Reading a Binder Against a C1q-Domain Surface

Leucine 122 of the target, L122, is a greasy side chain on an exposed strand, and it is the natural place to begin reading this site. Beside it on the strands lie F121, Y123 and S124, together with S11, G12 and the stretch N55, A56, A57, P58. Around them run loops carrying T7, P8 and P9, then A59 and S60, then S91 to N94. The surface is thus a hydrophobic patch with a polar, proline-rich rim. The target is a C1q domain-containing protein from Bacillota, and the binder is a 66-residue minibinder built of three helices.

Target sequence: MFSAYSTPPASGSNNNPLEFDQNAESVGTGITHTAGSSDFTVTAPGLYTAAFHTNAAPASGVNFPLTVTLLLQQNGTAVPGAAAQHTFHTSADNATLSFSFPLQISSTPSVLRVMAQGGNFLYSAASFSLYKIG

Starting binder sequence: SNYENMTPRARMIYDHFKRAIEEAIEKGKPPPDYKKELKEYEDAGYISEEEKRLLEEELEEVVRRN

Co-folded model of the target and the binder:
Amino acid sequence: MFSAYSTPPASGSNNNPLEFDQNAESVGTGITHTAGSSDFTVTAPGLYTAAFHTNAAPASGVNFPLTVTLLLQQNGTAVPGAAAQHTFHTSADNATLSFSFPLQISSTPSVLRVMAQGGNFLYSAASFSLYKIG
Amino acid sequence: SNYENMTPRARMIYDHFKRAIEEAIEKGKPPPDYKKELKEYEDAGYISEEEKRLLEEELEEVVRRN
């Protein structure tokens, strides 16, 4: 099991992955992440569950409607079904974005990250958890 | 208090720094340099000048109360 989180509001933008400021829980040796980075490296093959949560708000000066998509990538390729999306209509809108998705990892090392698409936003209380279930 | 008049992005920043200031003071540590962080948000275009000024004012009050 591995988890990381980011509490300080961070700047998100199109085609840039989310960063997780702190490492929290770690059990076993098959998952590594450098605090403050975006990449989670998996070195043990198996069936995993990935869970992600964040709050998000549009940045200053964005054009509305703004659709932000947060999606899991494995080795730079989107994992089908592991995504969350929200469309902001005004600067007063905010959202919670989350997904949970089982993922078979057969080839290692495998690099996971949460990629952002759409435009500029702030995110806070972000968390990523990864644990092996088989 | 102007909390209810803040944008959601400004509230995110306020909530984080209010908690960080209170935790630092409770632990006998210096509070975070929130003015520097706010300038960085503004310089990147993620908050407006008006939002920065409001946040500075509200966070100064948090420091004063603690």
């Amino acid at each position: 099991m591995f988890s990381a989180y980011s509490t300080p509001p961070a700047s998100g933008s199109n085609n840039n992955p989310l960063e997780f400021d702190q490492n929290a829980e770690s059990v076993g040796t098959g998952i590594t992440h450098t605090a403050g980075s975006s990449d989670f490296t998996v070195t043990a093959p198996g069936l995993y569950t990935a869970a992600f949560h964040t709050n998000a708000a549009p940045a200053s000066g964005v054009n509305f409607p703004l659709t932000v998509t947060l999606l899991l990538q494995q080795n730079g390729t989107a994992v089908p079904g592991a995504a969350a999306q929200h469309t902001f209509h005004t600067s007063a809108d905010n959202a919670t974005l989350s997904f949970s998705f089982p993922l078979q990892i057969s080839s290692t090392p495998s690099v996971l990250r949460v990629m952002a698409q759409g435009g500029n936003f702030l995110y806070s209380a972000a968390s990523f958890s990864l644990y092996k279930i088989g | 208090s102007n909390y209810e008049n803040m944008t959601p992005r400004a509230r995110m920043i306020y909530d984080h720094f209010k908690r960080a200031i209170e935790e630092a003071i409770e632990k006998g540590k210096p509070p975070p340099d929130y003015k520097k962080e706010l300038k960085e948000y503004e310089d990147a275009g993620y908050i407006s000048e008006e939002e920065k000024r409001l946040l500075e004012e509200e966070l100064e009050e948090v420091v004063r109360r603690n």

In the starting design, helix 1 lays R9, M12, I13 and H16 across the site, helix 2 contributes Y41, and the loop before helix 3 contributes Y46. Binder M12, I13, Y41 and Y46 all pack on L122. Structures and outcomes alike are computed, not measured, so any predicted effect on binding may prove mistaken. Each variant below is built on the running best, which at first is the starting design.

1. The first variant carries P8→N, R9→M and S48→G. Given these mutations, it is expected to fall far short of the running best in binding the target. In the running best, binder P8 opens helix 1 against the target's A92 and N94, R9 hydrogen-bonds through its side chain to the backbone of P58 while packing on A59, S60 and L122, and loop residue S48 lightly touches S60. The variant has no reliably predicted pose, so its new contacts cannot be read. Methionine cannot replace arginine's charge or hydrogen bond, which may contribute, but the three mutations are not separated. The running best stands.

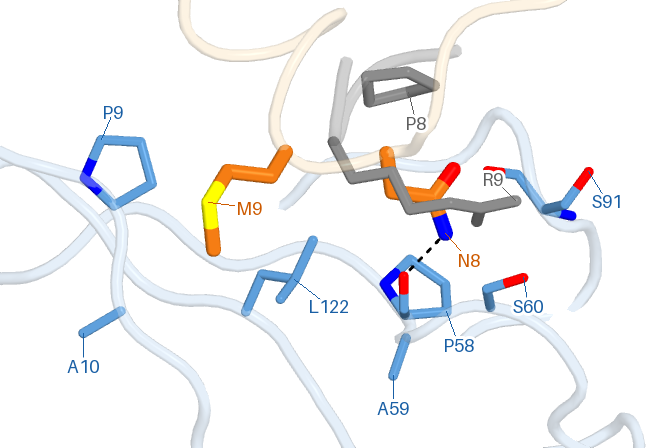
P8→N and R9→M in close-up, with the old side chains gray, the new ones orange and the target's residues blue, among them P58, A59, S91 and L122. Each close-up shows one of several predicted models, with close polar atoms joined by dashes; the text goes by what most predictions agree on, which may be fewer bonds.

2. The next variant combines R9→A, H16→Y and K36→R. The predicted consequence for complex formation with the target is essentially no difference. A9 gives up arginine's hydrogen bond and keeps only light contact with the target's A57, P58 and L122. At position 16, farther along helix 1, histidine packs on P8 and P9 of the target; tyrosine does the same and adds T7. K36, on helix 2, has no steady target contact before or after. An aromatic ring suits prolines, so Y16 may offset what A9 loses. The running best is unchanged.

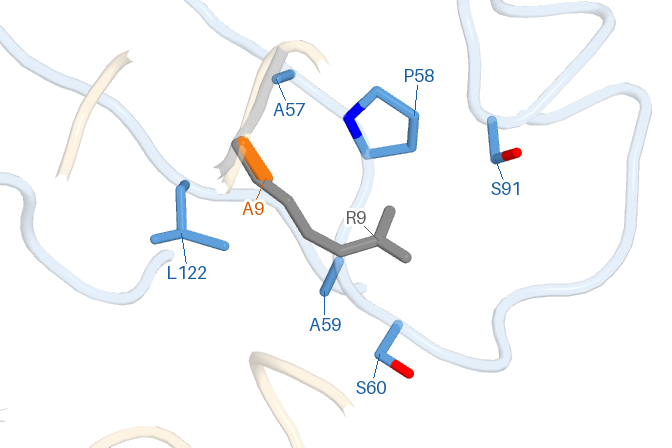
R9→A in close-up, with target residues A57, P58, A59, S60, S91 and L122.

3. A single mutation follows, A44→G, at the end of helix 2. Once it is in the sequence, affinity is predicted to be higher. Neither alanine nor glycine touches the target here, so the contacts do not explain the result. Glycine is the more flexible residue, and it may ease the chain into the loop that carries Y46, though that is only an inference. A44→G is carried forward, and the variant becomes the running best.

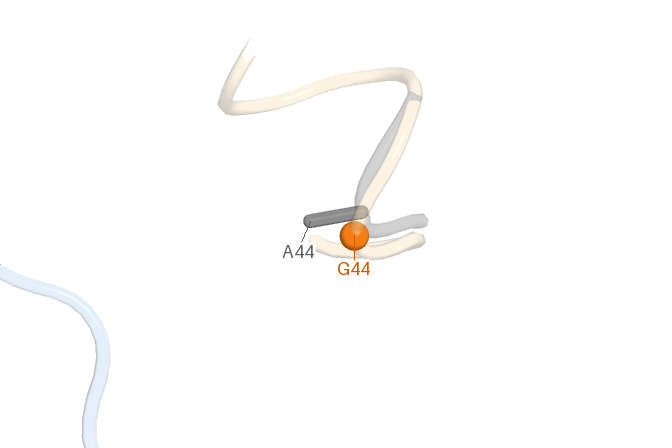
A44→G in close-up; no target residue is close enough to be drawn.

4. Now T7→I, P8→F and Y46→F are made together. Given these mutations, the variant is expected to fall short of the running best in binding the target. Binder T7, just ahead of helix 1, had grazed the target's S91; I7 packs on A92 instead. F8 keeps proline's contact with N94 but loses A92. F46 keeps the ring's packing and the backbone pairing with S60, but not tyrosine's hydrogen bond to the backbone of G12. There are gains too: R9 hydrogen-bonds to S91, and M12 reaches Y123. Large greasy side chains may simply suit the polar S91–N94 loop poorly. The running best stays.

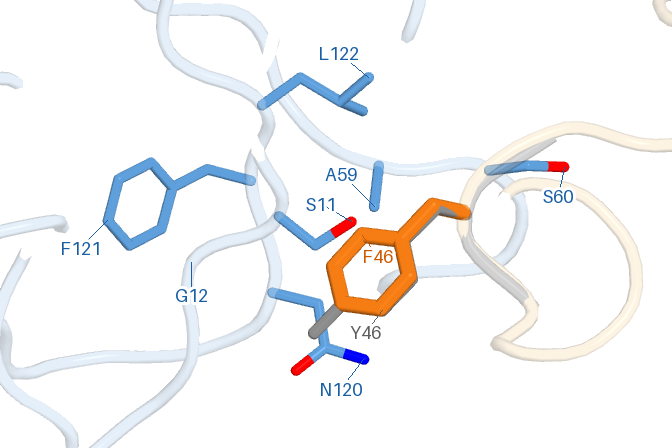
Y46→F in close-up, with target residues S11, G12, A59, S60, N120, F121 and L122.

5. This variant brings P8→W, M12→F and Y46→S. The predicted consequence for complex formation with the target is a large loss. W8 packs on the target's D93 and N94, no longer on A92. F12 keeps most of methionine's contacts but drops L122. S46 gains a hydrogen bond to S11 and keeps both the backbone pairing with S60 and some packing on L122, yet loses tyrosine's contacts with A59, N120 and F121 and its bond to G12. Binder Y41 also comes away from L122. Serine is probably too small to cover what tyrosine covered, though the three mutations cannot be told apart. None is kept.

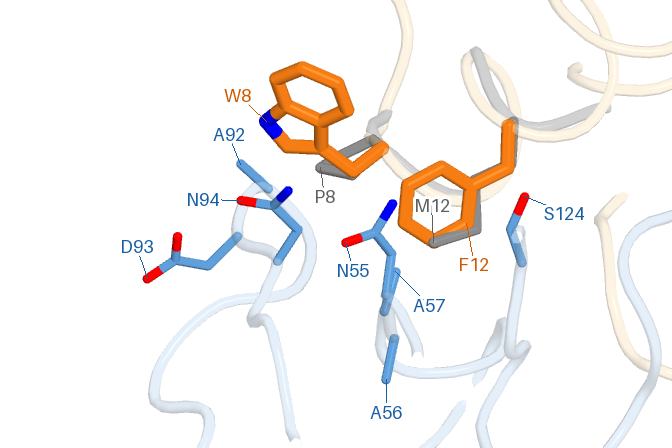
P8→W and M12→F in close-up, with target residues N55, A56, A57, A92, D93, N94 and S124.

6. Here R9→E is joined by G45→A and I47→S, two mutations in the loop after helix 2. Once they are in the sequence, affinity is predicted to be far lower. In the running best, R9 holds the backbone of the target's P58 and packs on A59, S60 and L122, while G45 and I47 only brush S60. The variant yields no trustworthy pose, so its contacts cannot be compared. Glutamate reverses arginine's charge, which may matter, but the loop mutations could be equally to blame. The running best stands.

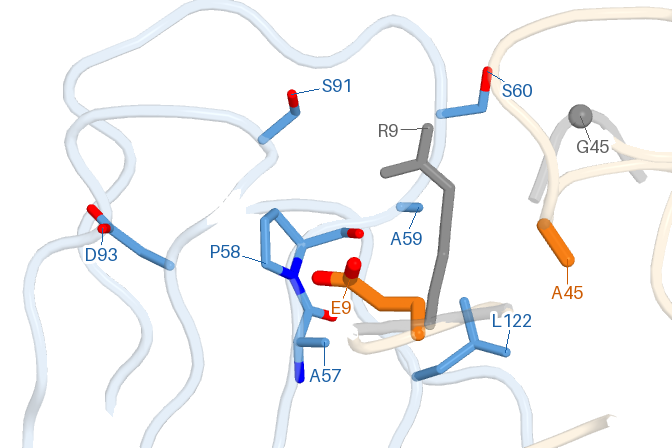
R9→E and G45→A in close-up, the variant laid onto the earlier design's pose, with target residues including P58, A59, S60, D93 and L122.

7. R9→A returns, this time with K27→R and K29→E. Given these mutations, the variant is expected to fall short of the running best in binding the target. A9 again touches the target's A57, P58 and L122 only lightly, having lost arginine's hydrogen bond and fuller packing. K27, late in helix 1, and K29, in the following loop, make no steady target contact before or after. The loss of arginine's contacts may contribute, but the same loss accompanied a predicted tie in variant 2, so the contacts alone do not settle the matter. The running best is kept.

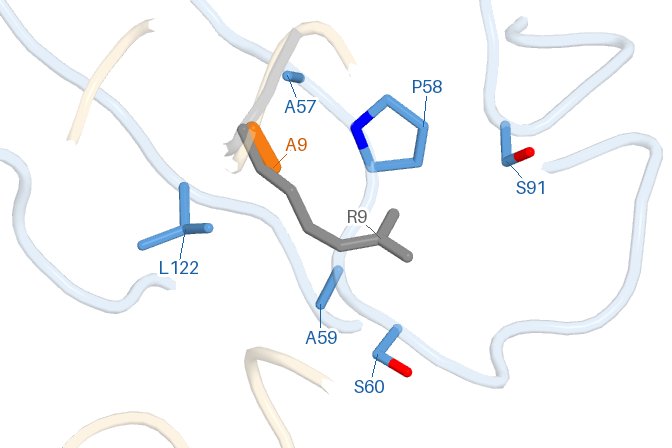
R9→A in close-up, with target residues A57, P58, A59, S60, S91 and L122.

8. H16→Y is now tested alone. Its predicted consequence for complex formation with the target is essentially no difference. In the running best, H16 packs on the target's T7, P8 and P9, and Y16 packs on the same three. Both side chains are aromatic, which is probably why the prolines accept either. The mutation is not carried forward.

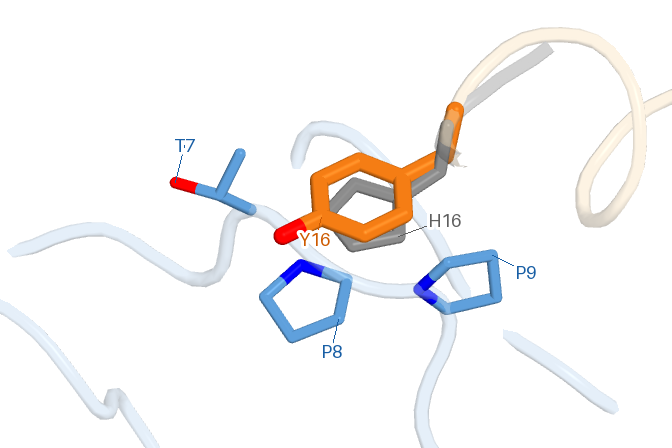
H16→Y in close-up, with target residues T7, P8 and P9.

9. Y46→F is likewise tested alone. Once it is in the sequence, affinity is predicted to be about unchanged. Phenylalanine keeps tyrosine's packing on the target's S11, A59, N120, F121 and L122, and the backbone pairing with S60 survives. Only the side chain's hydrogen bond to the backbone of G12 disappears. The aromatic ring seems to matter more here than the hydroxyl. The running best keeps its tyrosine.

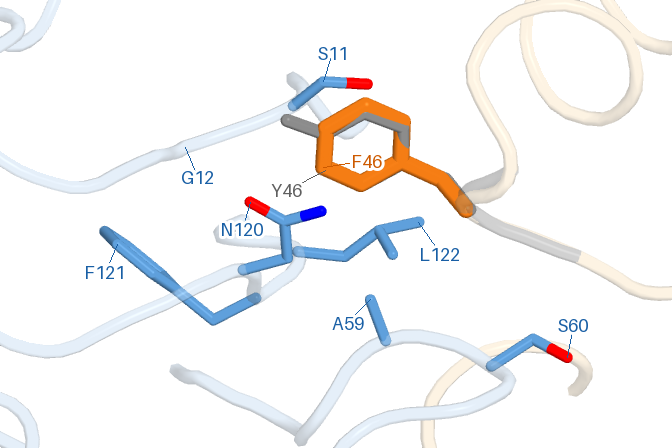
Y46→F in close-up, with target residues S11, G12, A59, S60, N120, F121 and L122.

10. The same Y46→F is next combined with R9→L and H16→R. Given these mutations, the variant is expected to fall far short of the running best in binding the target. No dependable pose emerges, so the fate of R9's bond to P58, H16's packing on the target's prolines and Y46's packing around L122 is unknown. Since Y46→F alone is predicted to be neutral, suspicion falls on the other two mutations or on the combination; arginine, for one, lacks the ring that histidine offers the prolines. The running best stands.

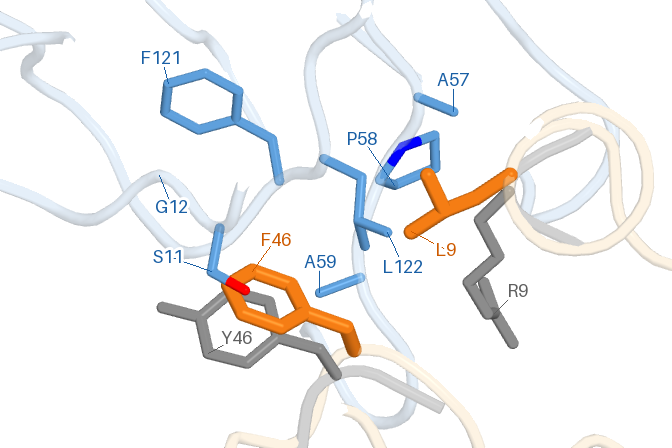
R9→L and Y46→F in close-up, the variant laid onto the earlier design's pose, with target residues including S11, P58, A59, F121 and L122.

11. Three mutations fall around the second loop: G45→V, S48→R and, at the start of helix 3, E51→Q. Their predicted consequence for complex formation with the target is a large loss. In the running best all three residues only graze the target's S60. The variant has no confidently predicted pose, so no new contacts can be described. Valine and arginine are much larger than the glycine and serine they replace and may crowd the loop, but nothing here separates the mutations. The running best stays.

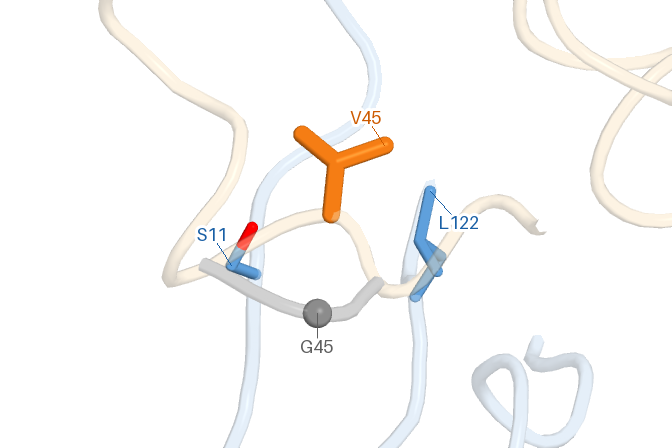
G45→V in close-up, the variant laid onto the earlier design's pose, with target residues S11 and L122.

12. Helix 1 is revisited with P8→A, R9→A and H16→Y. Once these are in the sequence, affinity is predicted to be higher. A8 still packs on the target's A92 and N94 and adds a backbone-to-backbone hydrogen bond with S91. A9 keeps only light contacts, and Y16 packs on T7, P8 and P9 as histidine did. Binder T7 now packs on S91 and M12 on Y123, while I13 loses L122. Alanine's backbone can hydrogen-bond more freely than proline's, which may help, though the gain belongs to the trio. All three mutations are carried forward in a new running best.

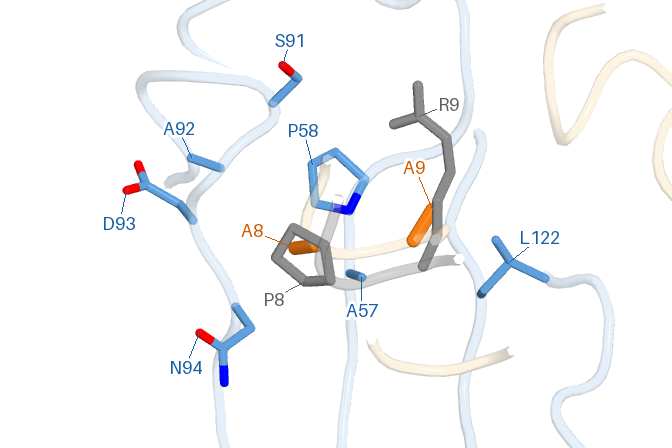
P8→A and R9→A in close-up, with target residues A57, P58, S91, A92, D93, N94 and L122.

13. To this design are added R11→K, E42→Y and I47→V. Given these mutations, the variant is expected to surpass the running best in binding the target. R11, on helix 1, had hydrogen-bonded to the backbone of the target's A92; K11 makes no steady contact. Y42, on helix 2, touches nothing on the target, as E42 did before it. V47 still brushes S60 but no longer L122, and the backbone of neighboring S48 now hydrogen-bonds to S60. The smaller valine may let the loop settle, but the contacts leave much of the gain unexplained. All three mutations are kept, and this is the running best.

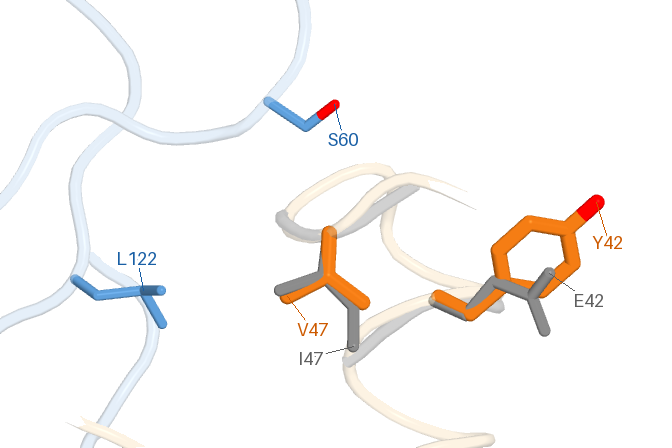
E42→Y and I47→V in close-up, with target residues S60 and L122.

14. T7→N is made alone. Its predicted consequence for complex formation with the target is a loss. Threonine and asparagine both pack on the target's S91, so the contact list shows no reason. Asparagine is more polar and lacks threonine's methyl group, which may make its packing poorer. Threonine stays.

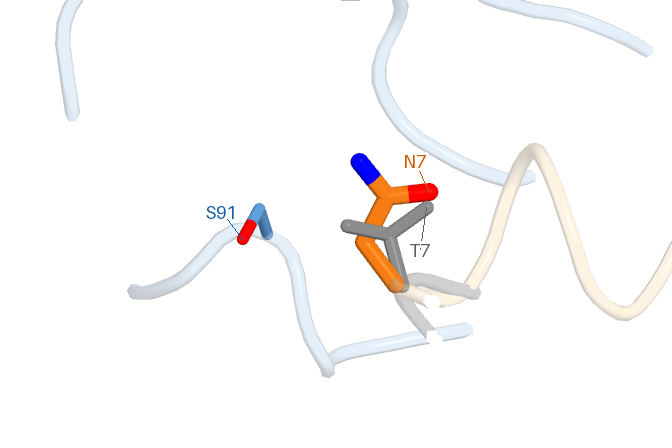
T7→N in close-up, with target residue S91.

15. I13→V, G45→I and E51→D come together. Once they are in the sequence, affinity is predicted to be far lower. V13 keeps isoleucine's packing on the target's P9 but loses L122. I45 gains a backbone pairing with S60, and D51 loses a light touch there. M12 adds A57. On helix 2, Y42 takes over the hydrogen bond to P9's backbone and the packing on P9, while Y41 loses both, along with L122. Valine is smaller than isoleucine and may cover L122 less well, but the mutations are not separated. The running best stands.

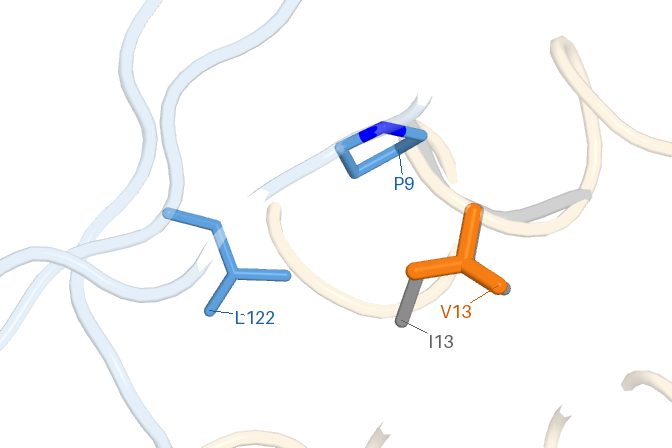
I13→V in close-up, with target residues P9 and L122.

16. Last come Y46→F, S48→R and E51→H. Given these mutations, the variant is expected to fall far short of the running best in binding the target. F46 still packs on the target's S11, A59 and L122, but loses G12, N120, F121 and the pairing with S60. R48 hydrogen-bonds to S91, while the backbone bond from position 48 to S60 gives way to one from G45. H51 touches nothing, and I13 leaves P9. Y46→F was neutral alone in an earlier background, so the large, charged arginine may be what disturbs the loop, though this remains unproven. The running best is unchanged.

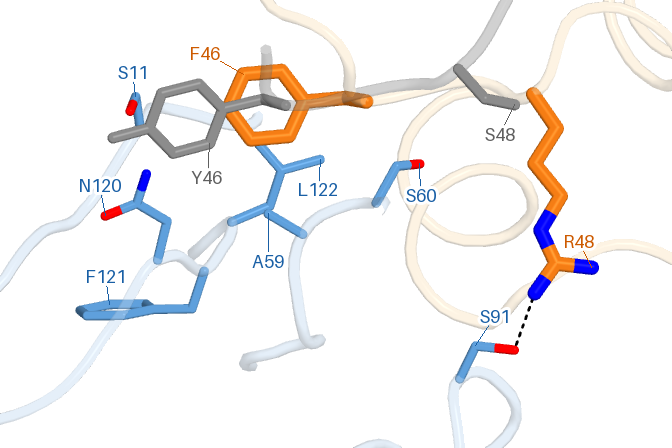
Y46→F and S48→R in close-up, with target residues including S11, S60, S91, F121 and L122.

The overall best is therefore the design reached in variant 13. It differs from the start by P8→A, R9→A, R11→K, H16→Y, E42→Y, A44→G and I47→V, and is predicted to bind far better than the starting design, with a confidently modelled interface.

Final binder sequence: SNYENMTAAAKMIYDYFKRAIEEAIEKGKPPPDYKKELKEYYDGGYVSEEEKRLLEEELEEVVRRN

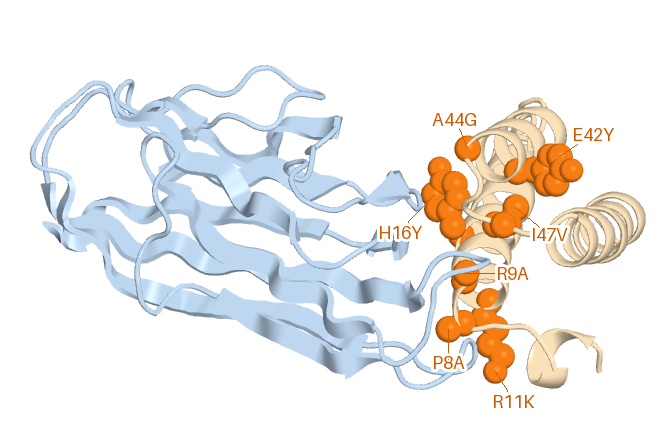
The whole final complex, with the target pale blue, the binder pale orange and the side chains that differ from the start shown as orange spheres.

What does this target want from a binder? The predictions favor a hydrophobic center over L122, formed by M12, I13, Y41 and Y46. Position 46 wants an aromatic ring; tyrosine and phenylalanine are predicted to be equal when exchanged alone, while serine appears only in a much weaker trio. Position 16 also suits an aromatic side chain against the target's P8 and P9, with histidine and tyrosine interchangeable. Methionine at 12 and isoleucine at 13 are best kept, though their replacements were never tested alone, and Y41 was never changed.

Near the target's S91–N94 loop, the predictions favor small residues: threonine at 7, where asparagine alone is a predicted loss, and alanine at 8, where phenylalanine and tryptophan appear only in weaker combinations. Alanine at 9 is acceptable in the best design, although its results vary with its partners; methionine, leucine and glutamate there all belong to much weaker trios. Glycine at 44 is the one gain isolated to a single mutation, and it touches nothing, a reminder that a residue can matter without contact. In the loop beyond, it is prudent to keep G45 and S48, since every variant that changed either is predicted to be far weaker, always with other mutations present.